The target, an MSP domain-containing protein from a Desulfobacteraceae bacterium: MNPKVARLIGQAGDTIETDITITPPAINKFDITSVEAKDGAHIRFKMGEKVKSDPQRFILHISNLKPDPGRYFDKITLTTTSTLSPEISIRVFGIIREK

The starting nanobody: EVQLVESGGGVVQPGGSLRLSCVASRIPVGRYSMAWYRQTPGNQRDWLATIFRYDWTNYADSVKGRFTVSRDNAKNTVYLQMNSLRPEDTALYYCRDERHGYWGQGTLVTVSS

Here is the predicted structure of the unmutated complex.
């Protein structure tokens, strides 16, 4: 499974958001029991509403909270009910430019 | 030292309701994923519900629509509202800090037929 990467790129003061989609395989249904950031200082994250046409899909909305220019990295770890995929990691990169 | 203390368990008839509380010390319940699990003898602990940072929630299919997880950050307390209880819901119920792996001691819920 390829690593997931969230890139939050934009100008200081702007709304900077990205979405990460997690689709469990049909043969390995699971739920997400935990979502935690390693640092968490510069990001807000929230699981989106389930889509009825694809009820196995999870969408994680990630937003930048850094008010000033700069760069940061973080890691979001999701814990699942799956014994095959108990943990999913998302690398987060922020690149916040001057206006 | 982090402590999680569950309360509110008891004996209730099928179709009844109970509200469980989990009071935390030394961790702010609003900052981390907080979850409820339950366990019957001889079985693994089953995940039921999580309230995540920023107050979004997720539920196991077996309890969705009947159970509601919430929290009150001022009281540093996580709740599990359990409605339409069934005999199958009889179990020891645990609160867990998902970031650090701390467990409470559990509170017993008995749904008698």
């Amino acid at each position: 499974m390829n690593p997931k990467v969230a890139r939050l790129i934009g100008q200081a003061g702007d709304t900077i958001e990205t979405d990460i989609t997690i689709t469990p395989p049909a043969i390995n249904k699971f739920d997400i029991t935990s979502v935690e950031a390693k640092d968490g200082a510069h990001i807000r994250f929230k699981m989106g509403e389930k889509v009825k046409s694809d009820p196995q899909r999870f969408i994680l909305h990630i937003s930048n909270l850094k008010p000033d220019p700069g760069r940061y990295f973080d890691k979001i770890t999701l814990t699942t009910t799956s014994t095959l995929s108990p943990e999913i990691s998302i690398r987060v990169f922020g690149i916040i430019r001057e206006k | 030292e982090v402590q999680l203390v569950e309360s509110g368990g008891g004996v209730v008839q099928p179709g009844g309701s109970l509200r469980l509380s989990c009071v935390a010390s030394r961790i702010p319940v609003g900052r981390y994923s907080m979850a409820w699990y339950r366990q019957t003898p001889g079985n693994q602990r089953d995940w039921l519900a999580t309230i995540f940072r920023y107050d979004w929630t997720n539920y196991a299919d077996s309890v969705k629509g009947r159970f509601t997880v919430s929290r009150d950050n001022a009281k540093n307390t996580v709740y599990l509202q359990m409605n339409s209880l069934r005999p199958e819901d009889t179990a020891l119920y645990y609160c867990r800090d998902e970031r650090h792996g701390y467990w409470g001691q559990g509170t017993l819920v008995t749904v008698s037929s």

We number each chain sequentially, without an antibody scheme. Let's begin with the site, which lay along the target's strands around T33–A37 and I43–M47 and took in nearby loop residues such as D31 and I32. The nanobody met it with all three CDRs and framework residue W47. Every structure and effect you will hear about was computed, and none was confirmed by experiment.

## Variant 1: Y54I

We start in CDR2 with Y54I, where the tyrosine had rested against the target's R44. Predicted binding was far weaker, and no reliable pose emerged. A β-branched side chain may have fitted this spot poorly.

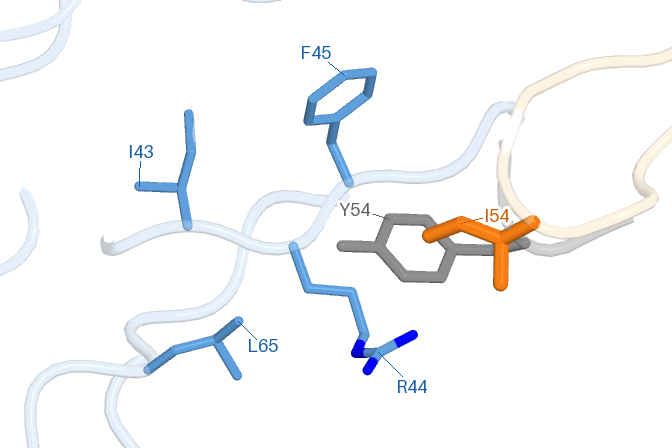
Y54I near target I43, R44 and F45, with the old side chain gray, the new one orange and target residues blue. In every panel, a dashed line is a polar contact in that particular model; the text goes by what most predictions agree on, which may be fewer bonds.

## Variant 2: N58K

Also in CDR2, N58K replaced an asparagine hydrogen-bonded to the backbone of target I32. This was predicted to be strongly deleterious. The model could not place the binder with confidence; perhaps lysine was too long to make that bond.

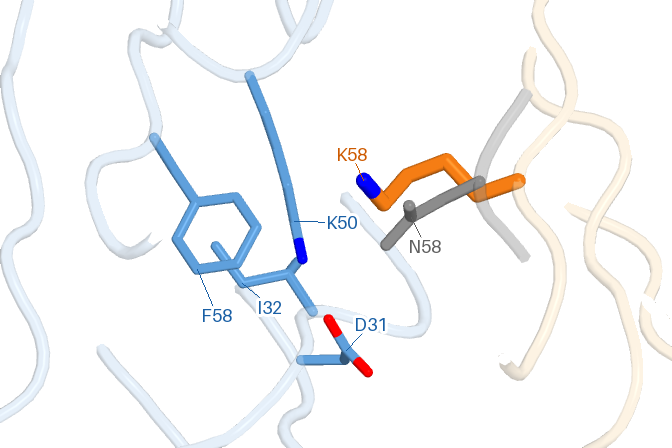
N58K beside target D31, I32 and K50.

## Variant 3: R99K

In CDR3, R99K changed an arginine lying against target E36. The mutation was predicted to be neutral, so we kept the starting design as the parent. Lysine still touched E36 and bonded to the target's A37 backbone, suggesting that either long, positive side chain could serve.

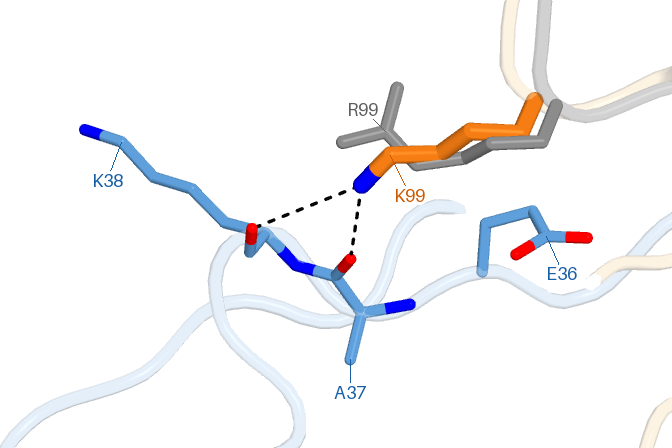
R99K with target E36, A37 and K38.

## Variant 4: S33K, T50H, F52V

Here S33K in CDR1 came with T50H and F52V in CDR2. The serine had hydrogen-bonded to target V35 and E36, the threonine to the target's T33 backbone, and the phenylalanine had covered target T33–V35. Together they were predicted to diminish binding sharply, with no dependable pose. Bulkier residues may have crowded the strand, but we cannot single one out.

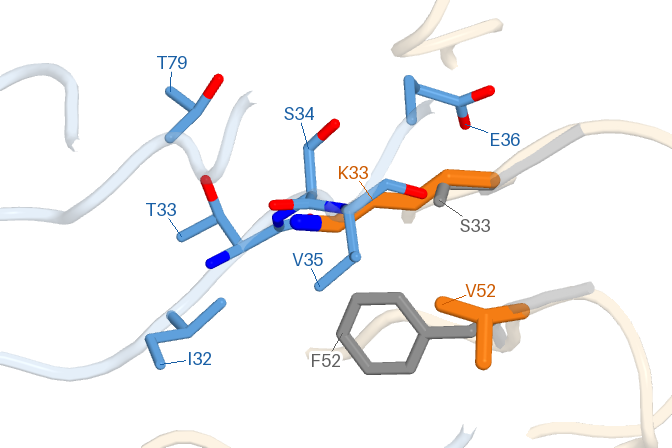
F52V and S33K, laid onto the earlier pose, along target I32–E36.

## Variant 5: Y54L, N58G, Y59A

Next came three CDR2 mutations: Y54L at the contact with target R44, N58G at the bond to target I32, and Y59A, whose tyrosine only grazed target D31. The set was computed to be unfavorable. Its pose was uncertain, leaving the loss of the asparagine's bond as just one possible cause.

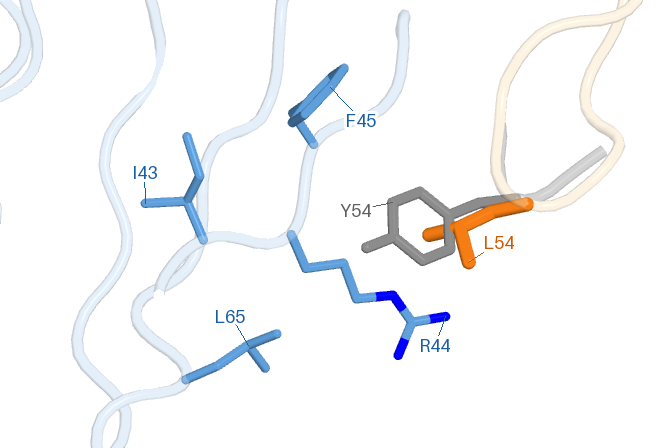
Y54L near target I43, R44 and F45.

## Variant 6: Y54G, Y59D, E98G

Y54G and Y59D changed the tyrosines by target R44 and D31, while E98G removed a CDR3 glutamate lying on target S34. Predicted binding was much stronger, and this became the parent.

Neither G54 nor D59 held a steady contact, and G98 only brushed target S34 and E36. The binder's W56 also let go of target V35, and its R99 of E36. Removing a negative charge near E36 might have helped, but these contacts do not explain the gain.

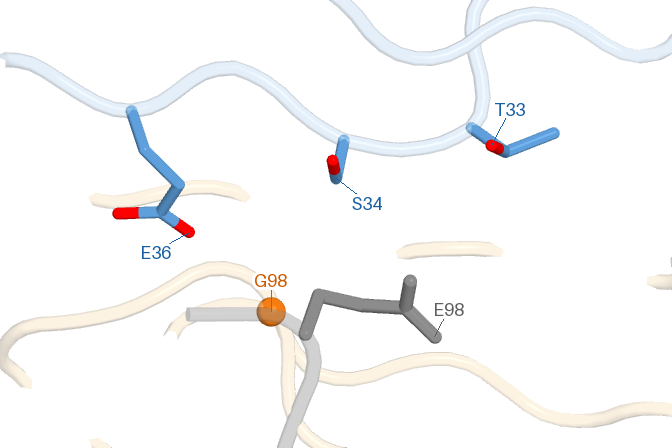
E98G opposite target T33, S34 and E36.

## Variant 7: S33I, F52L, R53K

On that parent, S33I replaced the serine bonded to target V35 and E36, F52L the ring over target I32–V35, and R53K a CDR2 arginine skimming target G40 and F45. The combination was computed to be highly unfavorable, and no convincing pose formed. Losing the serine hydroxyl or the aromatic ring could have been responsible.

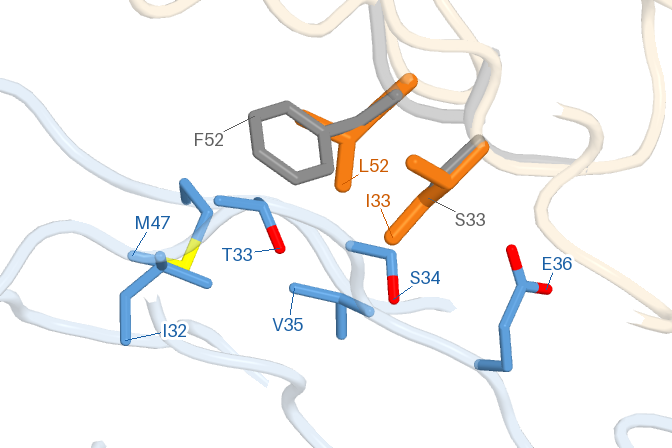
S33I and F52L, overlaid on the earlier pose, with target I32–E36 and M47.

## Variant 8: Y32H

In CDR1, Y32H changed a tyrosine that leaned on target E36. It was predicted to be beneficial, and we carried it forward. Histidine kept the contact and added a hydrogen bond to E36, probably because its ring offered a well-placed donor to the carboxylate.

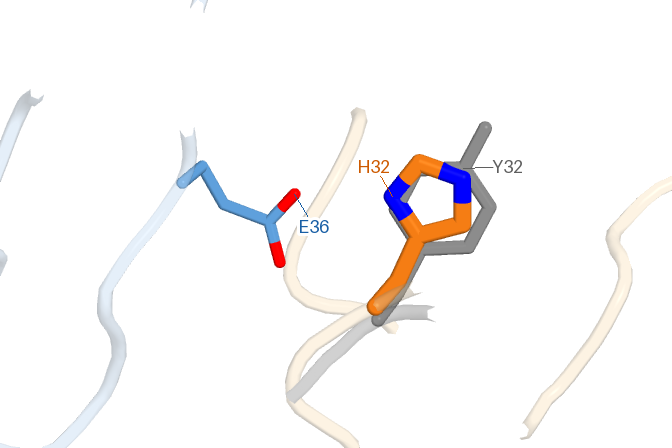
Y32H facing target E36.

## Variant 9: S33H, F52M, N58D

S33H, F52M and N58D altered the serine bonded to target V35 and E36, the ring over target I32–V35, and the asparagine bonded to target I32. Predicted binding fell steeply, and the binder found no clear position. Aspartate cannot donate a hydrogen bond as asparagine does, though the other mutations may have mattered as much.

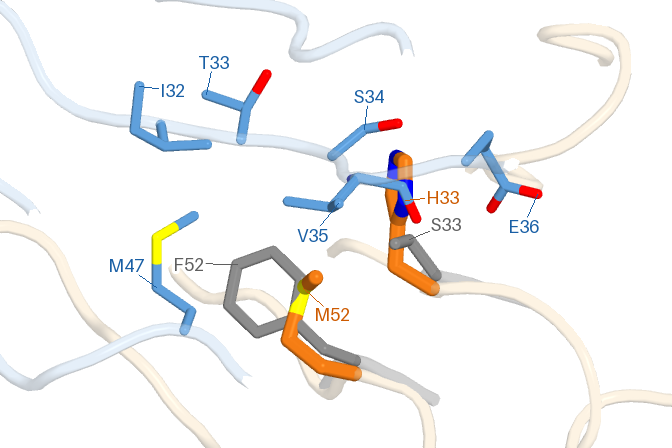
F52M and S33H, placed on the earlier pose, against target I32–E36 and M47.

## Variant 10: H32Y, G54Y, G98Y

Now three tyrosines went in. H32Y replaced the histidine bonded to target E36, G54Y a glycine without steady contacts, and G98Y a glycine just reaching target S34 and E36. The trio was predicted to be strongly deleterious.

Y54 regained target R44, and Y98 touched target S34 and bonded to T33. But Y32 hardly reached E36, and the binder's K64 came near the target's like-charged K50. Those costs, or bulk at position 98, may have outweighed the new contacts.

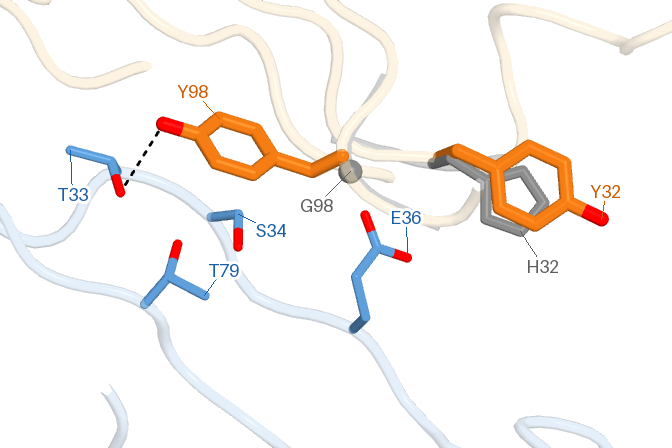
G98Y and H32Y with target T33, S34, E36 and T79.

## Variant 11: T50N

T50N changed only the threonine that sat against target T33 and bonded to its backbone. It was predicted to diminish binding greatly. Yet asparagine kept both interactions and added a bond to the target's I32 backbone. The contacts leave the loss unexplained, and they remind us that an extra hydrogen bond need not help.

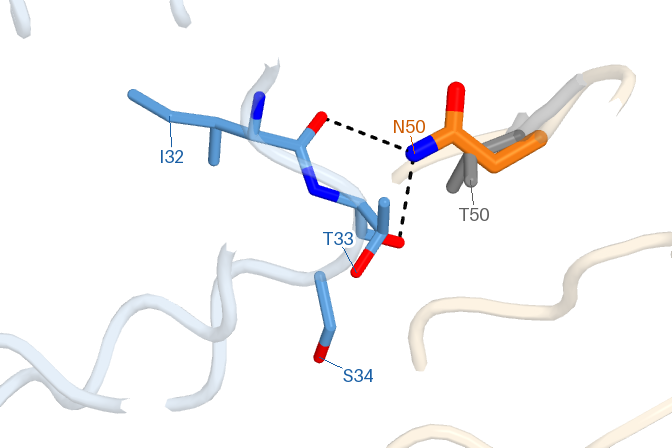
T50N alongside target I32, T33 and S34.

## Variant 12: F52Y, R53K

F52Y added a hydroxyl to the ring over target I32–V35, and R53K replaced an arginine now bonded to the target's G40 backbone. Predicted binding was essentially unchanged, so the parent stayed.

Y52 bonded to the target's I32 backbone and touched its S34, V35 and M47, while K53 lay on target F45. The binder's N58 switched from I32 to the backbone of target G48 and K50, and its S33 lost a bond to E36. Gains and losses seem to have cancelled.

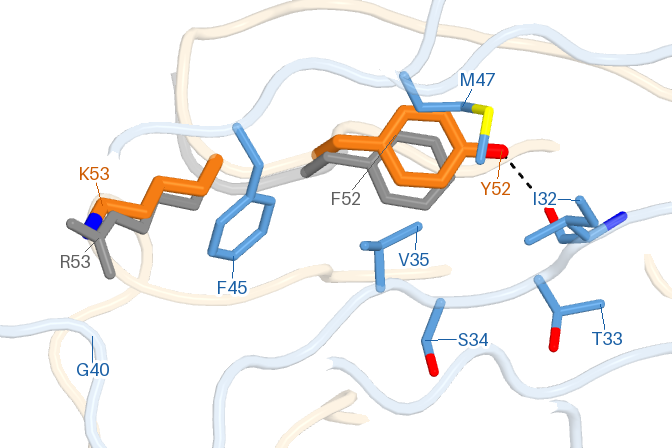
F52Y and R53K among target I32–V35, G40, F45 and M47.

## Variant 13: H32P

With H32P we returned to the histidine bonded to target E36. The mutation was computed to be unfavorable. Proline scarcely touched E36 and has no donor to offer, which supports the idea that the histidine's bond mattered.

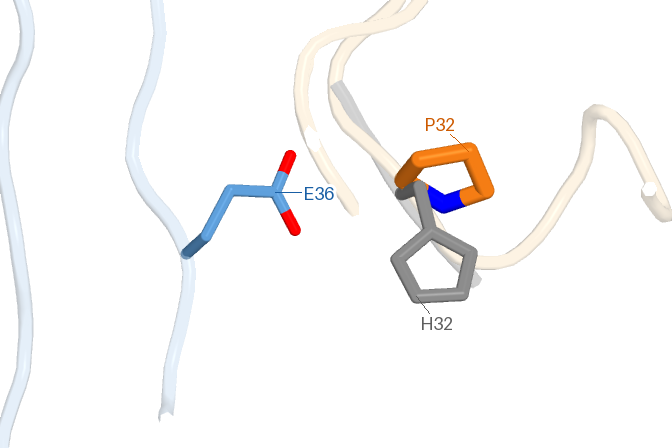
H32P next to target E36.

## Variant 14: G54Y, W56S

G54Y put tyrosine back where glycine made no lasting contact, and W56S shrank a CDR2 tryptophan resting on target K46. The pair was predicted to boost binding and became the parent.

Y54 now spread over target R44, F45 and K46, and S56 bonded to the target's M47 backbone. The binder's N58 gained a bond to target D31, while its S33 lost one to E36. Trimming the tryptophan may have made room for the tyrosine, although this variant cannot separate their effects.

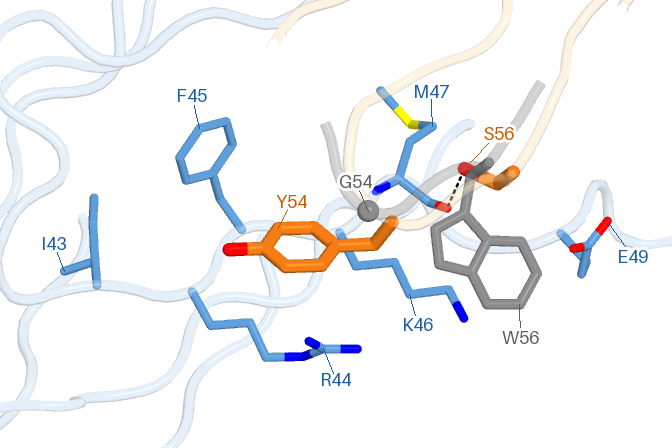
W56S and G54Y along target I43–M47 and E49.

## Variant 15: A35T, R53Q, G98K

A35T changed a CDR1 alanine grazing target T33, R53Q the arginine now on target F45, and G98K the glycine near target S34 and E36. Predicted binding was weaker.

T35 still only grazed T33. Q53 kept F45 and bonded to the target's V35 backbone, K98 touched target S34 and T79, and the binder's R99 met E36. However, the binder's D97 came close to E36 too, and repulsion between those acids may have contributed.

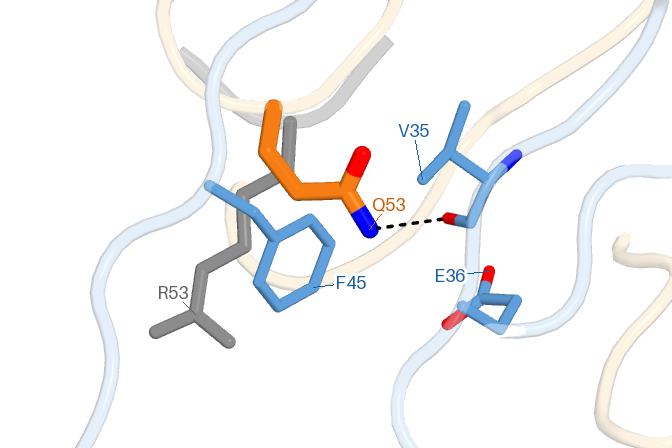
R53Q with target V35, E36 and F45.

## Variant 16: T50D, N58G, R99V

T50D, N58G and R99V each replaced a hydrogen-bonding residue: the threonine at target T33, the asparagine at target D31 and I32, and the arginine now at the backbone of target A37 and K38. This was predicted to be severely deleterious, with no trustworthy pose. Disturbing several anchors at once was the likely cause.

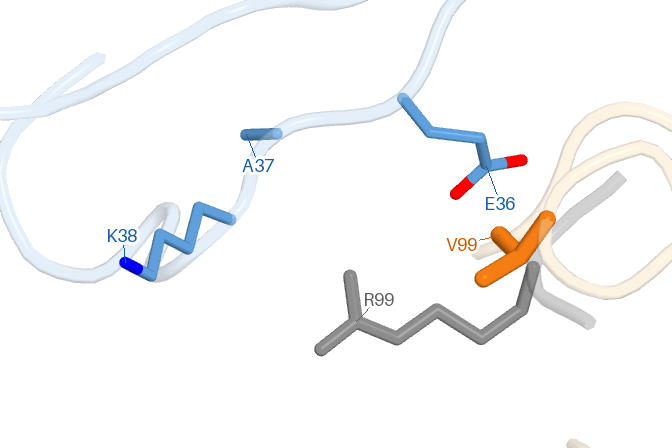
R99V, superposed on the earlier pose, near target E36, A37 and K38.

## What this target wants

The best design overall was variant 14: EVQLVESGGGVVQPGGSLRLSCVASRIPVGRHSMAWYRQTPGNQRDWLATIFRYDSTNDADSVKGRFTVSRDNAKNTVYLQMNSLRPEDTALYYCRDGRHGYWGQGTLVTVSS

It differed from the start by Y32H, W56S, Y59D and E98G, with Y54 restored. Its modelled interface was confident, and its predicted binding was far stronger than the starting nanobody's.

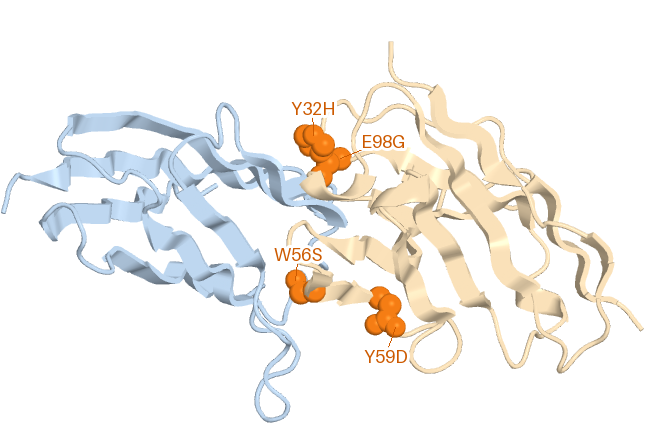
The final complex, with the target pale blue, the binder pale orange and side chains that differ from the start as orange spheres.

So what should you take home? The predictions favored short polar side chains that hydrogen-bond to the target's backbone: the binder's S33 at V35, T50 at T33, S56 at M47 and N58 at I32. They also favored histidine at 32 to engage target E36, and accepted arginine or lysine at 99.

Aromatic rings supplied much of the packing. The binder's W47, never varied, covered target D31, T33 and T81. Phenylalanine at 52 lay over target I32, S34, V35 and M47, and tyrosine was tolerated there. Y54 covered target R44–K46 when paired with S56, though glycine also served. The best designs carried D59 and G98, neither tested alone.

The predictions argued against I54, K58, N50 and P32 individually. They also disfavored combinations that enlarged residue 33, removed the ring at 52, put a large residue in place of G98 or brought like charges together across the interface.